The target is the bifunctional DNA primase/polymerase N-terminal domain-containing protein of an unclassified Streptomyces: MALQDVLVHTRHERQLAVSHWLLAAAQDMKEARKEWAVGGIALLRCGGIFSAIRVPAEVVHAAAGTEELHKVNAYLSAALMGGPVFVDVASRRYYVLVPASAAHQDVWKSRLVPEAECLGAGCFLGVPTPSATAPSEARSYWCVPMDSPGELCVPQAVSQLVMTGRYQQAAAERGAGE

The starting design is a 76-residue minibinder: MSFFMFSYESEEDEELERELVEAARIVRRAMNNGEPLTPEEKKLLRKVAEKLAKNPKLRPALIYLYQAIKEVLESQ

A model of the two together, with the target as the first chain:
């Protein structure tokens, strides 16, 4: 018996556990699984077990300093310490998963970070199947997959990412004499 | 103010990119689970922290990771 067969933390096992955790946000788990199977995207509720911060691609790419997908994904992984992020290519928006309580924080309510929006209670989010970790025909994929059930990004890291992107955008527009 | 940049292209930048991603994974594991670092993991985190400390463009862009690395190393 190969040693890797006795490890309960295989990539496949973690993806199944992540799928199960995410489905707790579905109105109907069977329908969400079907949505994943048919179109790769399931509609999940925000505000219960997670919230999402929606960030324009322009801000993310400015923060990363590149539009090359693998480099953007590496930047996101580093800046958010491996927390889960997916991109909707069609809408050009990144969705950063955060604790549900993030929607109640003043920084997201008061629009102190005006180009990012926190999607909390009352919002629904099209979430790609956990195995969608590269561009495909589906409109969304995980730039940084959720490694274990319930691993979420720290909201302060997201606000730092957005401020970095805004700073870079402002600097590029001014042609600043650095 | 924070600056970014994974836009610089070189073999050394590609190595740093891989190290940053791995360091983020290690730090997250340590912070979430409280698991002790292996000697090899400690060496990588120290190496990455030193590289970030010396890079005035990259350190601000990854300030949260940089601070987390230092905190984890100090708790060991």
């Amino acid at each position: 018996m190969a040693l890797q067969d006795v490890l309960v933390h295989t990539r496949h096992e973690r993806q199944l556990a992540v799928s199960h955790w995410l489905l707790a946000a579905a109105q109907d788990m069977k329908e969400a699984r079907k949505e994943w199977a048919v179109g790769g995207i399931a509609l999940l509720r925000c505000g219960g077990i997670f919230s999402a911060i929606r960030v324009p691609a322009e801000v993310v790419h400015a923060a990363a300093g590149t539009e090359e997908l693998h480099k953007v994904n590496a930047y996101l992984s580093a800046a958010l310490m491996g927390g889960p992020v997916f991109v909707d290519v069609a809408s050009r928006r990144y969705y950063v998963l955060v604790p549900a309580s993030a929607a109640h924080q003043d920084v997201w309510k008061s629009r102190l970070v005006p180009e990012a929006e926190c999607l909390g209670a009352g919002c629904f989010l099209g979430v790609p199947t956990p195995s969608a970790t590269a561009p495909s025909e589906a409109r969304s994929y995980w730039c940084v997959p959720m490694d274990s059930p319930g691993e979420l990004c720290v909201p302060q890291a997201v606000s730092q990412l957005v401020m970095t992107g805004r700073y870079q955008q402002a600097a590029a527009e001014r042609g600043a004499g650095e | 103010m924070s600056f970014f940049m994974f836009s610089y292209e070189s073999e050394e930048d590609e190595e740093l990119e891989r190290e940053l991603v791995e360091a983020a994974r290690i730090v997250r594991r340590a912070m979430n689970n409280g698991e002790p670092l292996t000697p090899e993991e400690k060496k990588l985190l120290r190496k990455v922290a030193e590289k970030l400390a010396k890079n005035p463009k990259l350190r601000p862009a990854l300030i949260y990771l940089y601070q987390a690395i230092k905190e984890v190393l100090e708790s060991q």

The site centres on the target helix carrying Ala74, Tyr75 and Ala78, with Met81 just beyond it and another helix, bearing Gln156 and Ala157, alongside. The binder meets it with an N-terminal loop and its first and third helices. Everything said here about structure and binding comes from computation rather than measurement. Each variant is made from, and compared with, the best design so far, called the template.

## Phe4 and Tyr64

Are tyrosine in place of Phe4 and histidine in place of Tyr64 favourable for binding? The prediction is unfavourable. Loop residue 4 leaves the target's Gly65 and Gln168 for Ala172. In the third helix, histidine hydrogen-bonds to the target's Gln156 backbone but gives up Met81 and Val154. Lost hydrophobic contact may be the cost, though either mutation could be responsible.

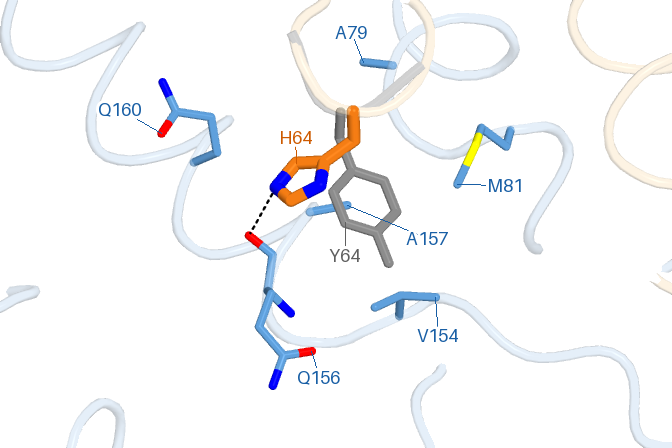
Tyr64 (gray) becomes histidine (orange) near target Ala79, Met81, Val154, Gln156, Ala157 and Gln160 (blue). Only one of the repeated predictions is pictured each time, with dashes for its possible hydrogen bonds; a bond that most other predictions lack is treated as absent in the text.

## Ser2 and Phe4

Do alanine in place of Ser2 and histidine in place of Phe4 make a better or a worse binder? Neither; predicted binding stays comparable. Both loop positions lose the target's Gln168, and histidine only grazes its Gly65, suggesting these contacts matter little. The starting design remains the template.

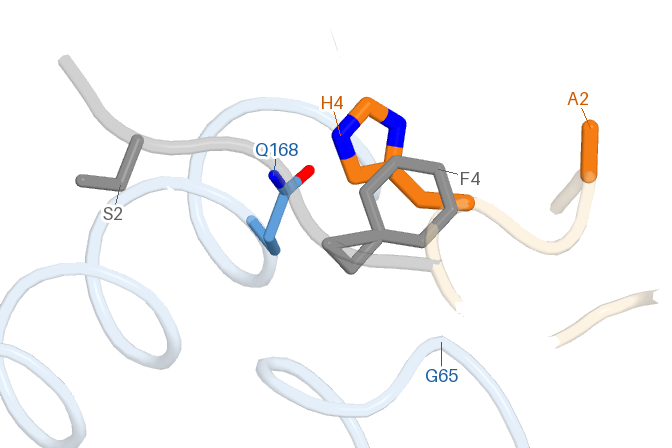
Ser2 to alanine and Phe4 to histidine near target Gly65 and Gln168, with the old binder overlaid on the new pose.

## Phe6 and Pro60

With tryptophan in place of Phe6 and phenylalanine in place of Pro60, is binding tighter? Yes, it is predicted to be, and both mutations enter the template. In the loop, tryptophan trades contact with the target's Ala74 and Tyr75 for a hydrogen bond to its Ala64 backbone. In the third helix, where proline hardly reached the target's Thr164, phenylalanine rests against both Thr164 and Tyr167. Either the new bond or the broader hydrophobic surface could explain the gain.

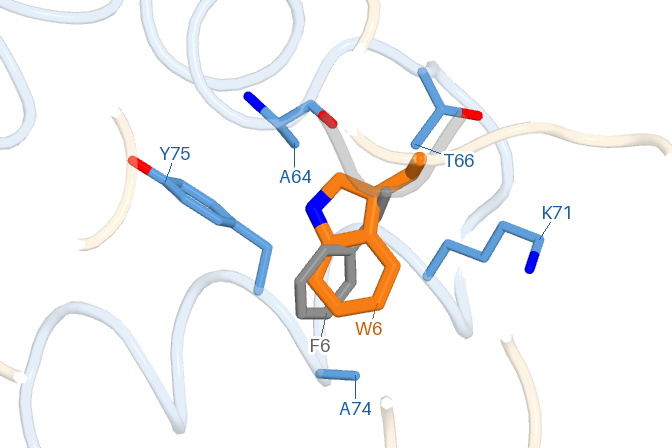
Phe6 to tryptophan, with target Ala64, Thr66, Lys71, Ala74 and Tyr75.

## Leu65

Does methionine in place of Leu65 give a stronger binder or a weaker one? A stronger one, as modelled, and it is kept. This third-helix position retains the target's Ala78 and adds Met81, perhaps because a flexible, unbranched chain fits the nonpolar patch better. The binder's Trp6 also settles against the target's Thr66 and Lys71.

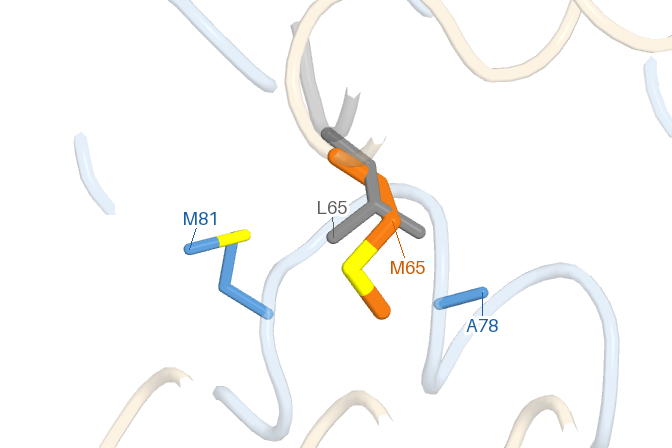
Leu65 to methionine beside target Ala78 and Met81.

## Met5

How does the variant with phenylalanine in place of Met5 compare? It is predicted to bind more tightly and becomes the template. This loop residue keeps the target's Ala64 but loses Tyr75, while the binder's Tyr64 picks up the target's Gln156. These contacts do not readily explain the gain.

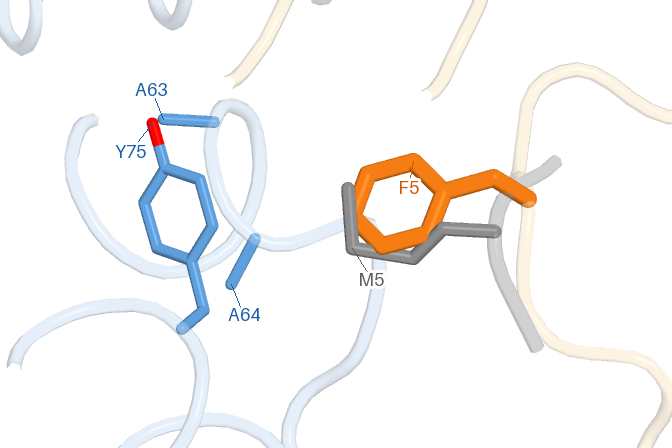
Met5 to phenylalanine near target Ala63, Ala64 and Tyr75.

## Tyr8

Is binding preserved with glutamine in place of Tyr8? Yes, predicted binding is essentially unchanged, and the template keeps tyrosine. The loop's hydrogen bond to the target's Thr66 disappears, as does the salt bridge from the binder's Glu17 to the target's Lys71, at no evident cost.

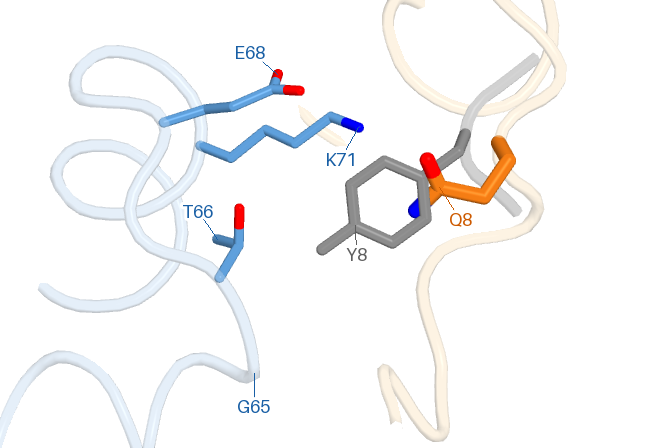
Tyr8 to glutamine, with target Gly65, Thr66, Glu68 and Lys71.

## Trp6 and Tyr64

Is it favourable to put phenylalanine in place of Trp6 and asparagine in place of Tyr64? It is computed to be strongly unfavourable. Phenylalanine lacks the ring NH to bond with the target's Ala64 backbone, and it loses Thr66 and Lys71 too. The short asparagine keeps the target's Met81 but misses Gln156 and Ala157. Both losses may contribute.

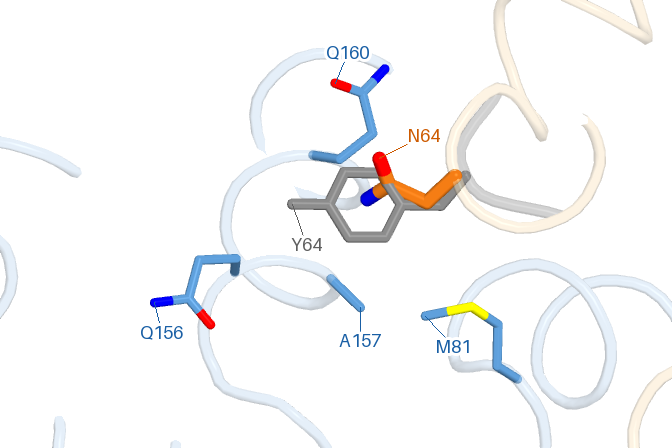
Tyr64 to asparagine near target Met81, Gln156, Ala157 and Gln160.

## Tyr64 and Met65

Is the binder better or worse with histidine in place of Tyr64 and tryptophan in place of Met65? Far worse, by prediction. The variant cannot be placed reliably on the target, so its contacts are unknown. Tryptophan may be too bulky beside the target's Ala78, but histidine was also part of an earlier setback.

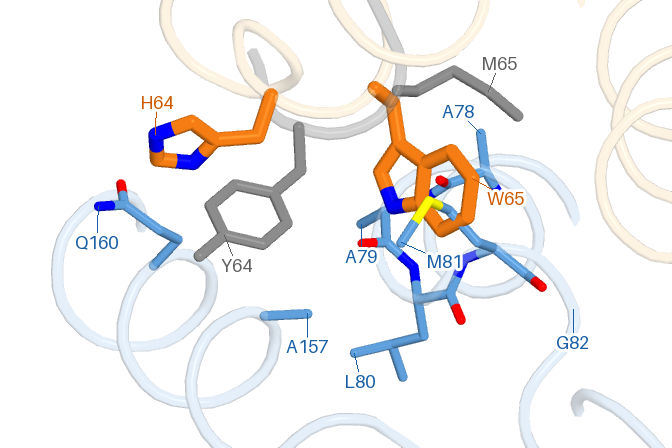
Tyr64 to histidine and Met65 to tryptophan, overlaid on the earlier pose near target Ala78 through Gly82, Ala157 and Gln160.

## Tyr8 and Leu20

Do glycine in place of Tyr8 and alanine in place of Leu20 tighten binding? No, modelled binding is much weaker. Glycine loses the hydrogen bond to the target's Thr66 and may loosen the loop, while alanine in the first helix scarcely reaches the target's Ala78. The binder also loses Trp6's hydrogen bond and Asp13's salt bridge to the target's Lys71.

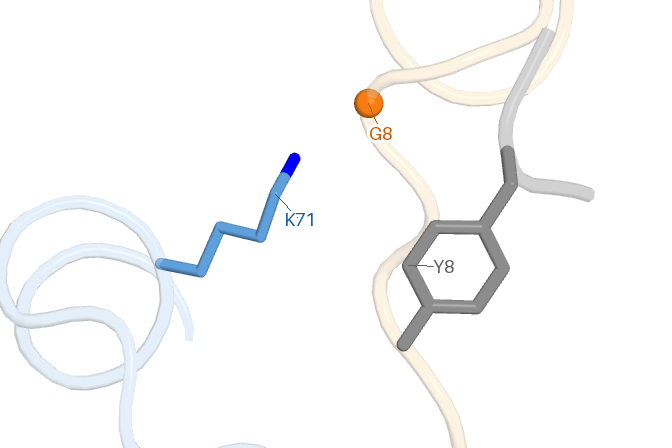
Tyr8 to glycine near target Lys71, with the old binder overlaid on the new pose.

## Asp13

Does serine in place of Asp13 strengthen or weaken the binder? It weakens predicted binding greatly. From the first helix, aspartate lies against the target's Lys71 and pairs with its positive charge. Serine offers only a hydrogen bond, apparently a poor substitute, and the binder's Glu17 also loses the target's His70.

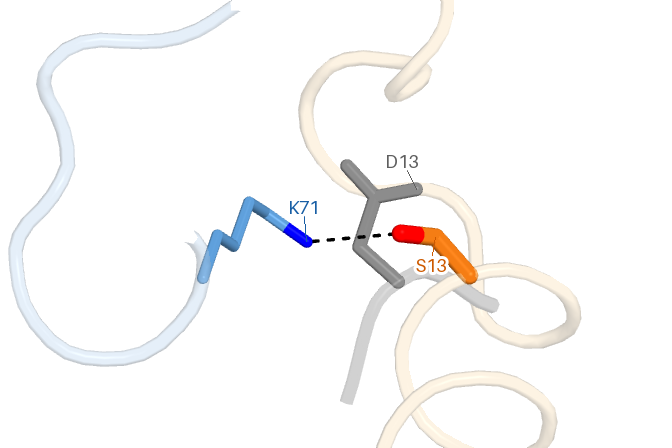
Asp13 to serine beside target Lys71.

## Asp13 and Tyr64

How does the binder fare with glutamine in place of Asp13 and threonine in place of Tyr64? It is expected to bind far more weakly. Neutral glutamine forms no salt bridge and only brushes the target's Lys71. Threonine keeps the target's Met81 and Ala157 but loses Gln156. This fits a need for charge at position 13, though the two effects cannot be separated.

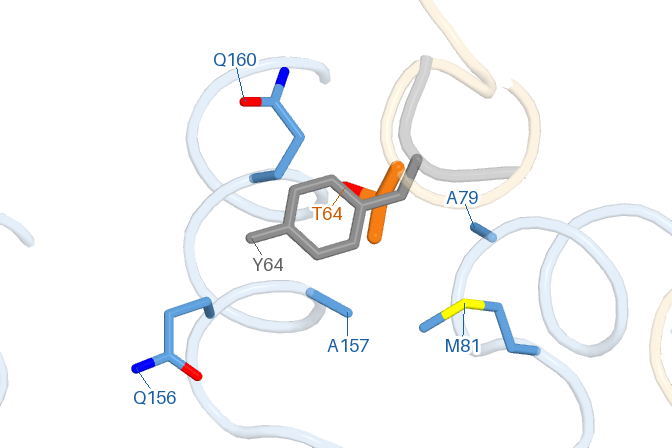
Tyr64 to threonine, with target Ala79, Met81, Gln156, Ala157 and Gln160.

## Leu20

Does binding hold up with phenylalanine in place of Leu20? No, it drops sharply in the prediction. Despite its size, the ring makes less contact with the target's Ala78 than leucine does, and the binder loses the Trp6 bond to the target's Ala64 and the Asp13 salt bridge. Shape seems to matter more than bulk here.

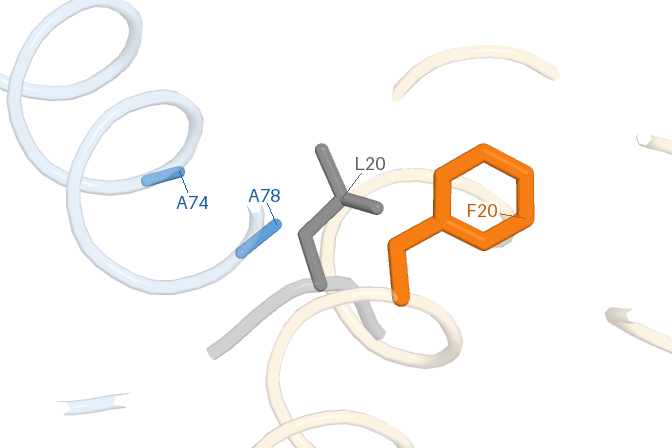
Leu20 to phenylalanine near target Ala74 and Ala78.

## Glu17

Is glutamine in place of Glu17 favourable or unfavourable? Strongly unfavourable, as computed. This first-helix residue still touches the target's Lys71 and Ala74 but loses His70 and the salt bridge to Lys71. The side chains are similar in shape, which points to charge. Yet the Gln8 variant lost the same bridge harmlessly, so that bond alone may not explain it.

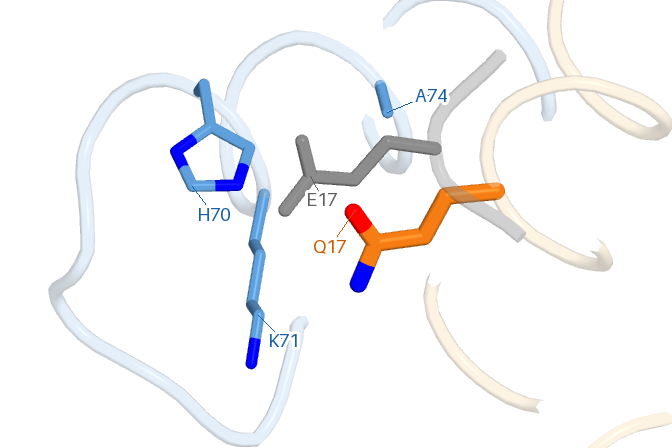
Glu17 to glutamine beside target His70, Lys71 and Ala74.

## Glu9 and Asn33

Do asparagine in place of Glu9 and arginine in place of Asn33 make a better or a worse binder? A better one, by prediction, and both are carried forward. Loop position 9 has no lasting target contact either way. On the first helix, arginine reaches where asparagine did not, forming salt bridges with the target's Asp147 and Glu151 and a hydrogen bond with Ser148. Matching this acidic loop is a plausible benefit, although neither mutation is tested alone.

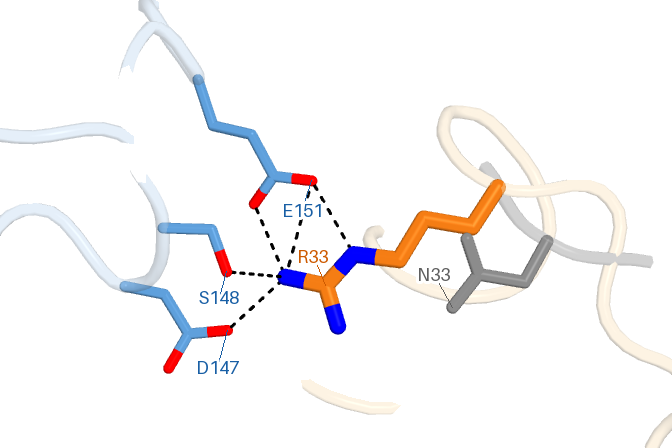
Asn33 to arginine, with target Asp147, Ser148 and Glu151.

## Ser7 and Ala61

Is binding tighter with alanine in place of Ser7 and arginine in place of Ala61? No, it is predicted to be much looser. Loop position 7 has no stable target contact before or after. From the third helix, arginine adds hydrogen bonds to the target's Gln168 and the backbone of its Ala62 and Ala63. However, the binder's Asp13 and Glu17 lose contacts with the target's Lys71, which may outweigh those additions.

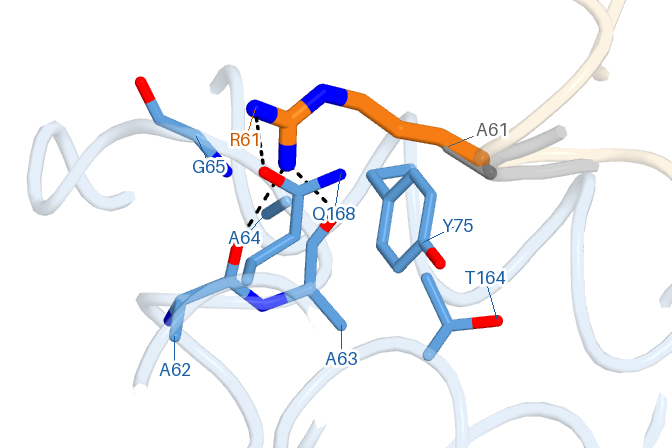
Ala61 to arginine near target Ala62 through Gly65, Tyr75, Thr164 and Gln168.

## Ala24

Is the variant with threonine in place of Ala24 stronger or weaker? Much weaker, as modelled. Both residues touch the target's Ser77 and Met81, but the binder's Val27 now loses Met81, and its Glu17 loses the target's Lys71. The branched side chain may nudge the first helix out of a close fit.

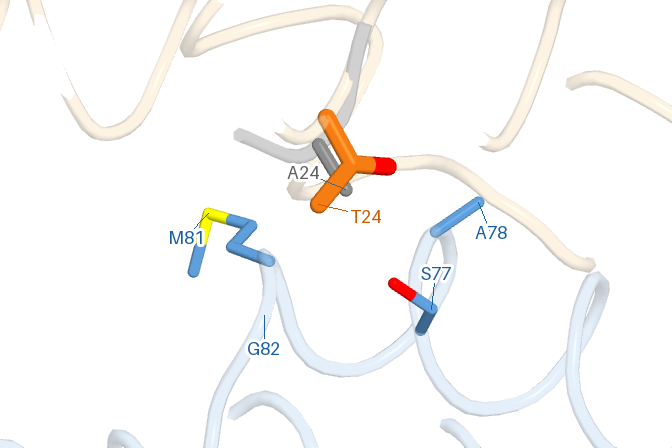
Ala24 to threonine beside target Ser77, Ala78, Met81 and Gly82.

## Ser7

How does alanine in place of Ser7 fare on its own? Predicted binding is far weaker, so the earlier drop need not have come from Arg61. Neither serine nor alanine steadily touches the target, yet the binder's Asp13 and Glu17 sit less closely against the target's Lys71. Direct contacts offer no explanation; serine's hydroxyl may help shape the loop.

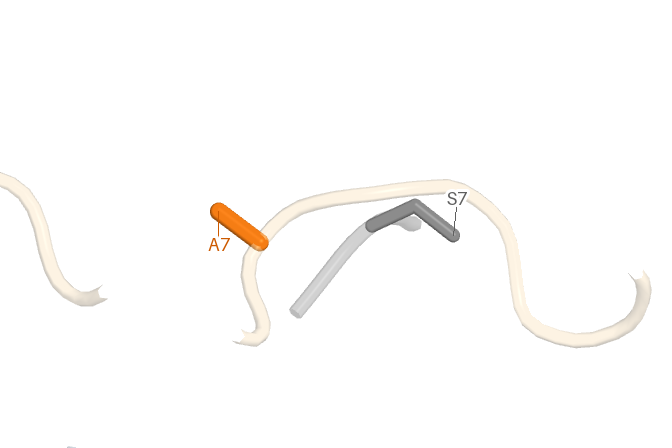
Ser7 to alanine, with no target residue near enough to draw.

## What the target wants

The best design carries Phe5, Trp6, Asn9, Arg33, Phe60 and Met65, and is confidently modelled, with far better predicted binding than the start: MSFFFWSYNSEEDEELERELVEAARIVRRAMNRGEPLTPEEKKLLRKVAEKLAKNPKLRFALIYMYQAIKEVLESQ

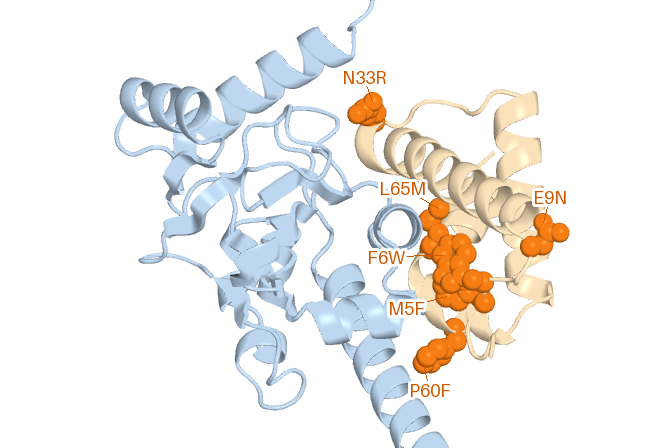
The final complex, with the target pale blue, the binder pale orange and the changed side chains as orange spheres.

The predictions favour a closely fitted nonpolar centre. The binder's Leu20, Ala24, Leu62 and Met65 cover the target around Ala78 and Met81, and its Tyr64 spans from there to Gln156 and Ala157. Aromatic residues suit binder positions 5 and 6, near the target's Ala64, and position 60, near its Tyr167, though the gains at 6 and 60 come as a pair.

Around that centre, they favour complementary charges: acidic Asp13 and Glu17 on the binder for the target's Lys71, and basic Arg28 and Arg33 for its loop containing Asp147 and Glu151.

They argue against neutralising either binder acid, enlarging Leu20 or Ala24, or removing Ser7's hydroxyl. Every variant replacing Tyr64 also has weaker predicted binding, although each carries a second mutation.